Interviewer: Which surface does this minibinder cover on its target, an HTH iclR-type domain-containing protein from Pseudomonadota?

The target sequence: MASATNESAATLAGPIRKTCELFRLLAGHEVLGLAPGEIAKGLDVAPSWVSQNLPALASTGFVEQVAHTKRWRLGVQFVRIAVTVGSNLNAAKRQLDDLSQRYSVPVGDAAGIDQRYRPHSHSAEALAERTPR

The starting binder: SDDAVERLIRLGDAMQRASRRLLRDLRRIIRRVEEDGEPPSADELRRQYRQMRRLSRMNRRFRDLLDEIFRD

The predicted pose of the binder on its target:
Amino acid sequence: MASATNESAATLAGPIRKTCELFRLLAGHEVLGLAPGEIAKGLDVAPSWVSQNLPALASTGFVEQVAHTKRWRLGVQFVRIAVTVGSNLNAAKRQLDDLSQRYSVPVGDAAGIDQRYRPHSHSAEALAERTPR
Amino acid sequence: SDDAVERLIRLGDAMQRASRRLLRDLRRIIRRVEEDGEPPSADELRRQYRQMRRLSRMNRRFRDLLDEIFRD
Repeated sequence: MASATNESAATLAGPIRKTCELFRLLAGHEVLGLAPGEIAKGLDVAPSWVSQNLPALASTGFVEQVAHTKRWRLGVQFVRIAVTVGSNLNAAKRQLDDLSQRYSVPVGDAAGIDQRYRPHSHSAEALAERTPR
Repeated sequence: SDDAVERLIRLGDAMQRASRRLLRDLRRIIRRVEEDGEPPSADELRRQYRQMRRLSRMNRRFRDLLDEIFRD
């Protein structure tokens, strides 16, 4: 039970929990953000925690500093997750359509009953999601 | 809202896992077809199309949550 264990307990005990609490705190302040002092109070952490960890989190894109201020808000990384998954869906679709066409695989009703194996003749409305970019 | 942010985090994690699984399974199918010369079955391709649709619905819900949180 060394004193060193107590010194690191706050930062070690729940970094994921504090990060989620930070995101919840920043929600609703998307335009003006929150000042570092407001964040420290809201998370019940020392001001040094904010000054050390928010810039590190900003490098990941999950938070960002509001231009020309010291205030923080939720970052673009949440949008990037959606874009990345969308890109992966497009790549997967191309590969699936290519396999189906190249080997004349009858994917039938699952692919929208394309008698000529057209990649986008799927009957299910779910695959219409390819319409949004 | 706090509930929307929690759902966004959980859904984002689930989407990233499902996306990695989809690409991994596709790479496995493609590799098998290239190495063994065996054409893919209709059932396995239909299964992948179903997983694609599920992931697409999750991604749409994720974007809806983003709009809720980052509204104006």

Designer: The binder's two helices follow a largely hydrophobic helical stretch of the target, from F78 through V85 and L96 to Y103, and reach F23 and the loop around V107. Every structure and binding outcome here comes from computation, not experiment.

Interviewer: Would substituting F to T at position 62 and L to F at position 66 change the binder's predicted binding?

Designer: Yes, it is far weaker, with no reliable placement on the target. The binder's F62 covers target F78, I81 and A82, and its L66 also meets F78. Small, polar threonine may leave that greasy patch exposed, though either substitution could be responsible.

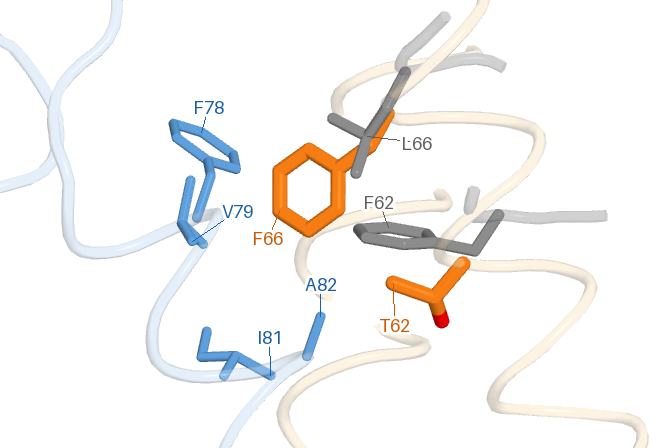
F to T at position 62 and L to F at position 66 near target F78, I81 and A82, with old side chains gray, new ones orange and target residues blue. Here and below, any dashes link polar atoms that lie close in one sampled model; the discussion ignores those that don't recur across predictions.

Interviewer: How does a design with Q to L at position 48 and F to Y at position 62 fare?

Designer: Better, by prediction, and it becomes the baseline. Tyrosine keeps the ring's contacts and adds a hydrogen bond to the backbone of target F78. Leucine, like glutamine, touches target L96, but is a more natural hydrophobic partner. The binder's Y49 also reaches target A110. Either substitution could explain the gain.

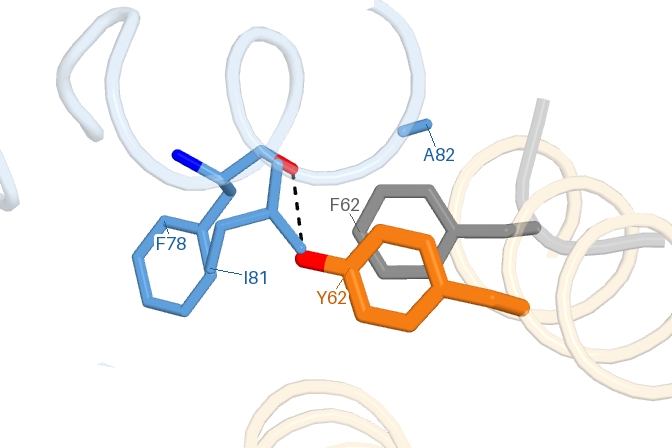
F to Y at position 62, beside target F78, I81 and A82.

Interviewer: What do I to M at position 30 and P to S at position 40 do to the bound state?

Designer: Its modelled stability is about the same, so the baseline stays. Methionine trades target Q95 for L99. Serine, in the binder's loop, only grazes target Y103, where proline rested, and binder V33 loses Y103 too. A new hydrogen bond from binder D72 to the backbone of target S123 may compensate.

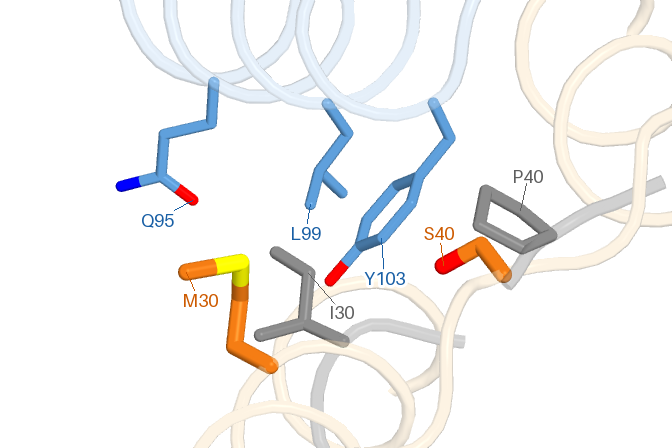
I to M at position 30 and P to S at position 40, near target Q95, L99 and Y103.

Interviewer: Would I to V at position 29, L to E at position 45 and N to D at position 59 compromise the hold?

Designer: Yes, the predicted hold is far weaker, and the binder shifts. Position 29 has little contact either way. Glutamate keeps just a hydrogen bond to target S100, where leucine nestled among L99, S100, V105 and V107. Aspartate cannot donate asparagine's hydrogen bond to the backbone of target A82, and binder Y49 loses its backbone bonds to target L96 and D97.

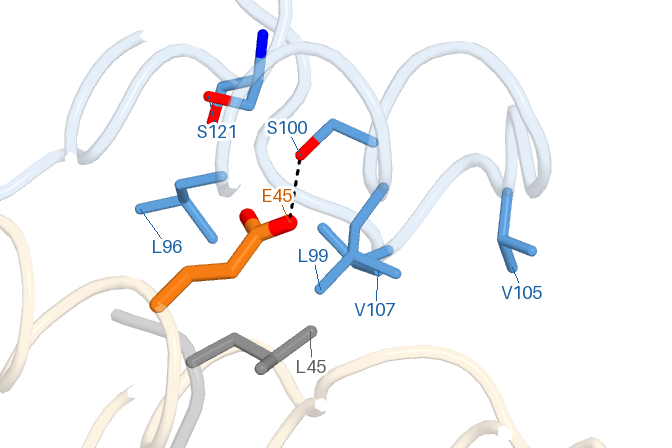
L to E at position 45, among target L99, S100, V105 and V107.

Interviewer: Would L to M at position 23, A to S at position 42 and L to E at position 45 alter binding?

Designer: Essentially no, the models say, and we keep the baseline. Methionine still meets target N88, position 42 remains peripheral, and glutamate lies against target V107. Binder Y49 again loses its backbone bonds. Glutamate can thus be tolerated, so the previous drop probably involves its companions.

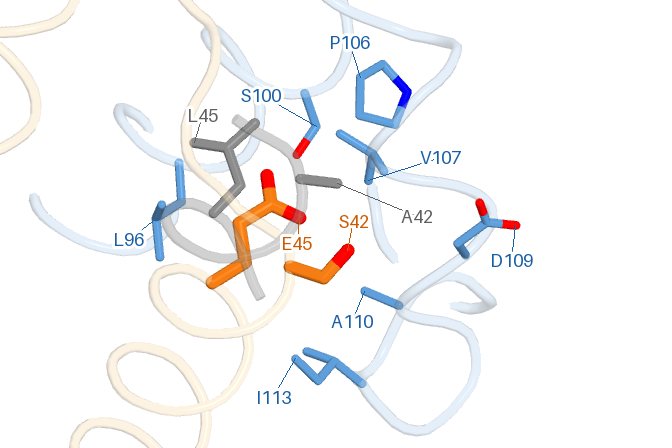
A to S at position 42 and L to E at position 45, near target P106 and V107.

Interviewer: How about Y to L at position 62 with R to E at position 63?

Designer: That is predicted to fare far worse, without a dependable pose. Leucine has neither the ring that covers target F78 nor the hydroxyl for its backbone. Glutamate reverses the charge of a residue resting against target Y117.

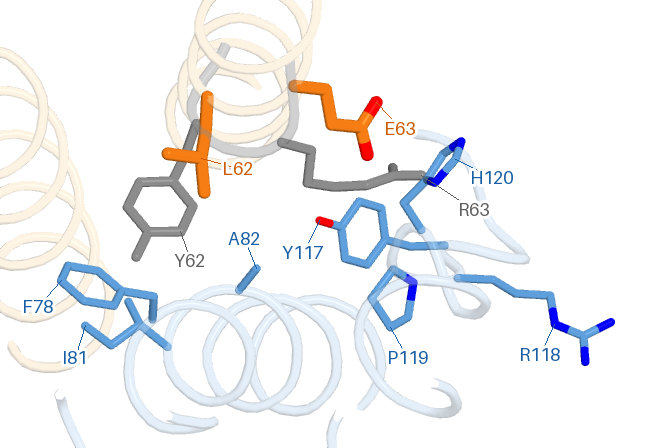
Y to L at position 62 and R to E at position 63, overlaid on the baseline pose near target F78, I81, A82 and Y117.

Interviewer: How is the bound state affected by R to F at position 46 and Y to L at position 62?

Designer: It is greatly destabilised in the prediction, and no trustworthy complex emerges. The arginine that lies against target V107 becomes a rigid ring. Leucine at 62 is common to this design and the previous one, which makes it a suspect without isolating it.

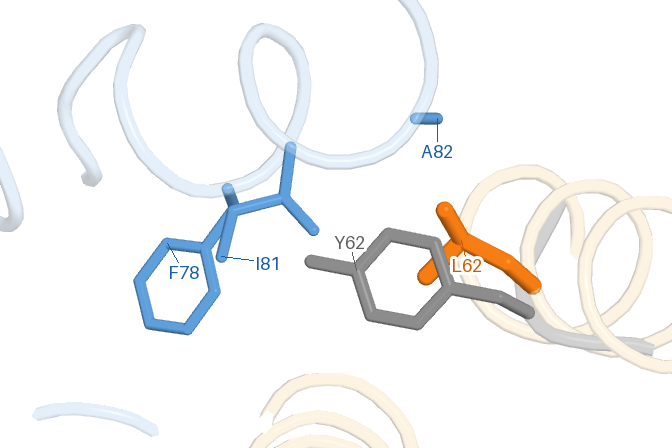
Y to L at position 62, overlaid on the baseline pose by target F78, I81 and A82.

Interviewer: Are L to K at position 8 and L to F at position 23 likely to loosen the hold?

Designer: Yes, severely, according to the models, which cannot place the binder reliably. Lysine brings a charge where leucine touches target F78, plausibly a costly mismatch. Phenylalanine may also fit poorly beside target N88.

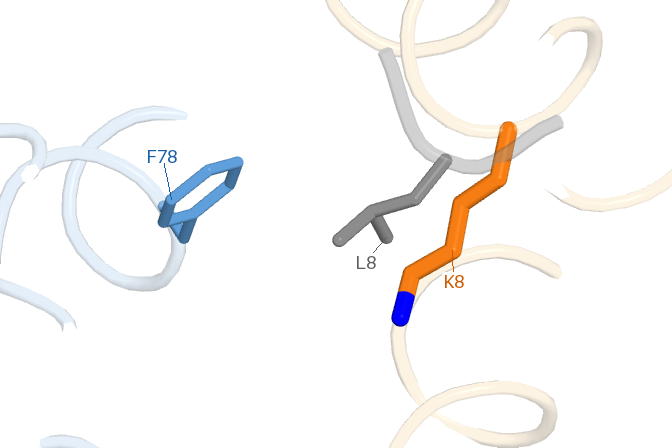
L to K at position 8, overlaid on the baseline pose by target F78.

Interviewer: Would binding differ with Q to I at position 16, P to M at position 39 and L to F at position 55?

Designer: Yes, it is expected to be far weaker, with the pose unresolved. The original residues meet target I81, Y103, and V85 with L89, respectively. All the replacements are hydrophobic, so greasiness alone seems insufficient. Shape may matter, as may the stiffness proline gives the loop.

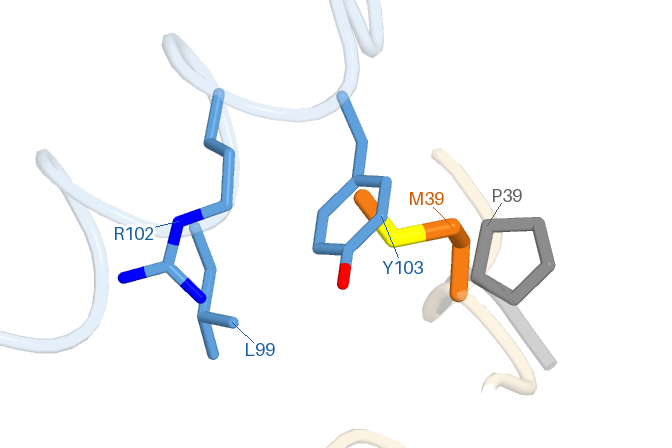
P to M at position 39, overlaid on the baseline pose near target L99, R102 and Y103.

Interviewer: How does the binder fare with L to F at position 55, R to V at position 63 and D to R at position 72?

Designer: Far worse in the models, which find no convincing arrangement. Phenylalanine may crowd target V85 and L89. Valine lacks arginine's reach toward target Y117 and suits helices less well. The terminal D72 scarcely contacts target G28, making it a less obvious cause.

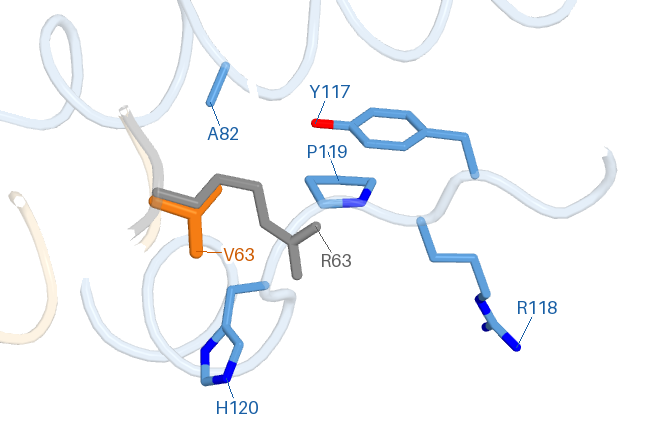
R to V at position 63, overlaid on the baseline pose near target A82 and Y117.

Interviewer: What is the impact of L to S at position 45, R to F at position 46 and L to W at position 55?

Designer: The computed bound state is much less stable, and its geometry is uncertain. Serine and phenylalanine replace neighbours that both touch target V107, while tryptophan is far bulkier than the leucine against target V85 and L89. Their effects cannot be separated.

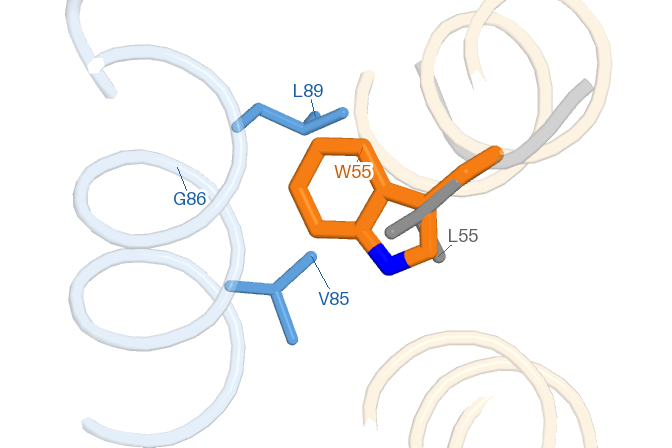
L to W at position 55, overlaid on the baseline pose by target V85, G86 and L89.

Interviewer: Would L to M at position 55 and Y to K at position 62 compromise the hold?

Designer: Yes, heavily, by prediction, leaving no credible pose. Methionine is a mild change beside target V85 and L89, though it lacks leucine's branching. Lysine seems the bigger disturbance, putting a charge where a ring covers target F78 and I81.

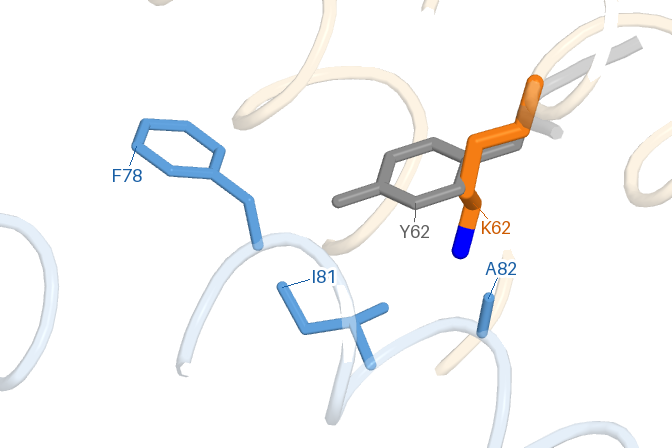
Y to K at position 62, overlaid on the baseline pose by target F78, I81 and A82.

Interviewer: Would R to T at position 53 and Y to V at position 62 make a difference?

Designer: Yes, predicted binding is far weaker, and the placement is unreliable. The arginine merely brushes target D109 and I113, so suspicion falls on valine, probably too short to span the patch around target F78.

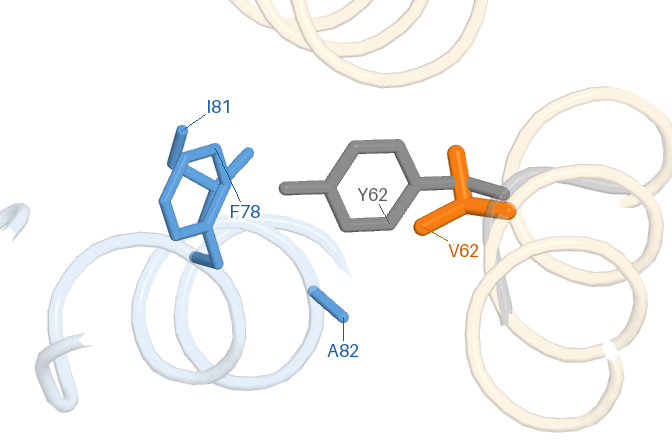
Y to V at position 62, overlaid on the baseline pose by target F78, I81 and A82.

Interviewer: How do Q to F at position 16, I to Y at position 69 and F to E at position 70 compare with the baseline?

Designer: Far worse, as modelled, with no well-defined complex. Binder I69 has no consistent target partner. Glutamate replaces a ring against target L74 with a charge, and position 16 again loses its glutamine beside target I81. Either could be costly.

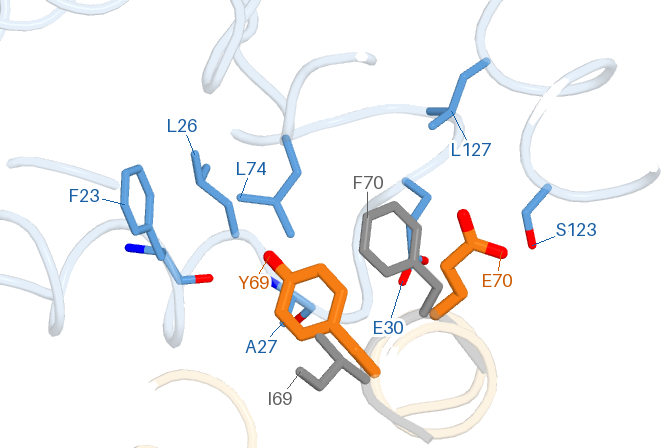
I to Y at position 69 and F to E at position 70, overlaid on the baseline pose near target F23, E30 and L74.

Interviewer: What happens to the bound state with L to F at position 8 and S to A at position 19?

Designer: It is predicted to be destabilised, so the baseline stands. The new ring touches the target's own F62 as well as F78, but binder Y62 loses its hydrogen bond to the F78 backbone, perhaps through crowding. Alanine also forfeits serine's hydrogen bond to target N88.

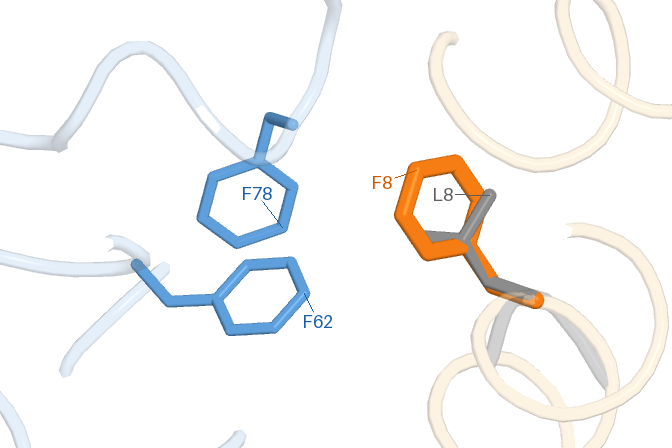
L to F at position 8, by target F62 and F78, with the old binder overlaid on the new pose.

Interviewer: Would L to V at position 23 and I to V at position 30 weaken the hold?

Designer: Unlikely; the predicted hold is about the same, and the baseline is unchanged. Valine at 23 still reaches target N88, while valine at 30 largely withdraws from target Q95. That contact appears to contribute little.

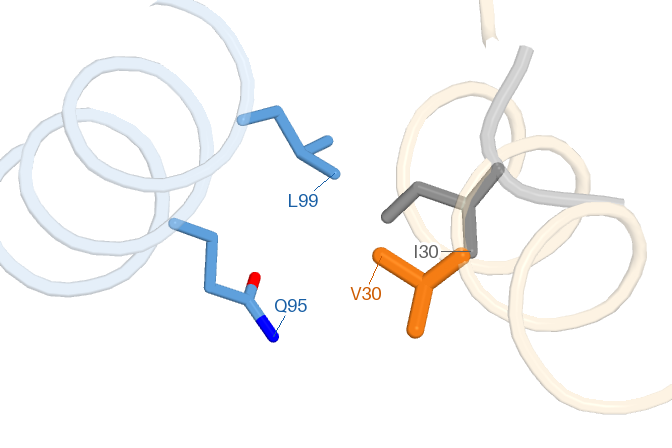
I to V at position 30, near target Q95 and L99.

Interviewer: Would I to F at position 9, R to F at position 10 and S to T at position 41 change binding?

Designer: Yes, it is predicted to be stronger, and all three enter the baseline. F9 keeps target F23 and adds target F62. Where arginine had no lasting contact, F10 meets target L12, I16 and C20. Binder E6 gains target C20 and a salt bridge with R24, while T41 only skims target V105. The rings plausibly help by burying more hydrophobic surface, though neither is isolated.

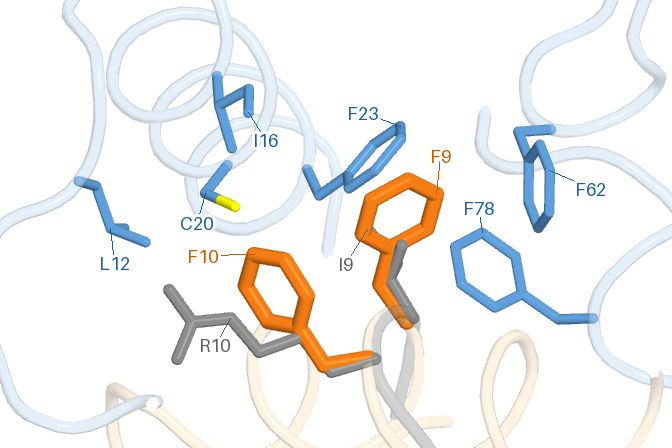
I to F at position 9 and R to F at position 10, near target I16, C20, F23 and F62, with the old binder overlaid on the new pose.

Interviewer: How does the design fare with L to A at position 8 and N to H at position 59?

Designer: Better in the prediction, giving a new baseline. Alanine still touches target F78. Histidine hydrogen-bonds to the backbone of target A82 and spreads across A82, V85, G86 and L89, a broader footprint than asparagine's. Binder V5 gains target L74 and S19 gains V85, although M52 loses L89. The smaller alanine may let the helix settle, but the credit is shared.

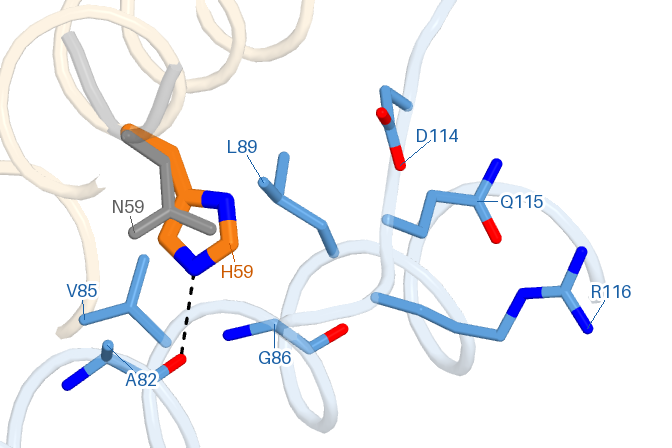
N to H at position 59, by target A82, V85, G86 and L89, with the old binder overlaid on the new pose.

Interviewer: How do V to Y at position 5, F to Y at position 10 and L to H at position 23 affect the bound state?

Designer: They destabilise it in the models and are not kept. Y5 gains target C20 but loses L74. Y10 loses hold of target I16 and C20, perhaps because its hydroxyl suits that nonpolar patch poorly, and binder E6 loses its salt bridge with target R24. A new hydrogen bond from H23 to the backbone of target N88 apparently cannot compensate.

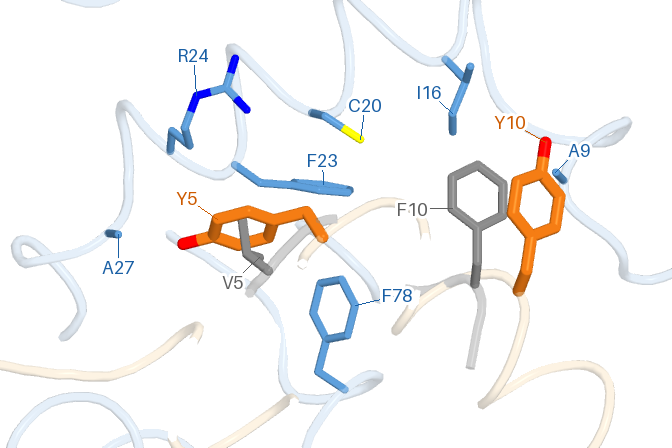
V to Y at position 5 and F to Y at position 10, near target I16, C20, F23 and R24.

Interviewer: Which design is best overall?

Designer: The baseline carrying A8, F9, F10, T41, L48, H59 and Y62. Its modelled interface is confident, and it is predicted to bind far better than the start.

Its sequence: SDDAVERAFFLGDAMQRASRRLLRDLRRIIRRVEEDGEPPTADELRRLYRQMRRLSRMHRRYRDLLDEIFRD

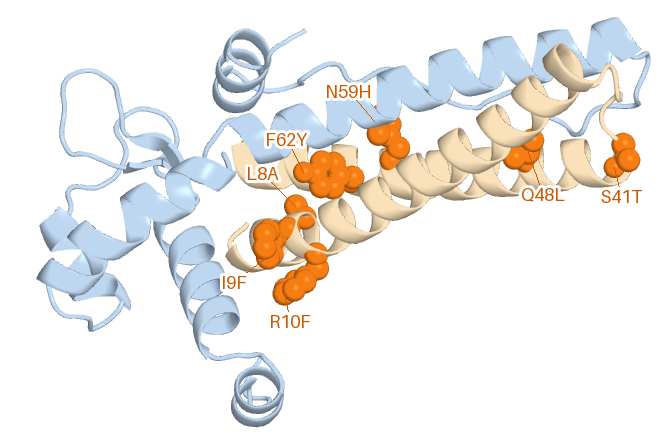
The final complex, with the target pale blue, the binder pale orange and side chains that differ from the start as orange spheres.

Interviewer: So what does this target want from a binder?

Designer: Substitutions came in groups, so each preference is an inference. The predictions favor tyrosine at binder position 62 and histidine at 59, both covering the target helix while hydrogen-bonding to its backbone. They favor phenylalanines at 9 and 10 over target I16, C20, F23 and F62, a small residue at 8, and E6 paired with target R24. Leucines at 48 and 55 suit target L96 and the V85 and L89 patch, with binder Q16, S19, Y49 and F70 worth retaining. Positions 23 and 30 tolerate valine or methionine.

They disfavor nonaromatic residues at 62, charge or extra bulk at 8, and rings at 23, 46 or 55.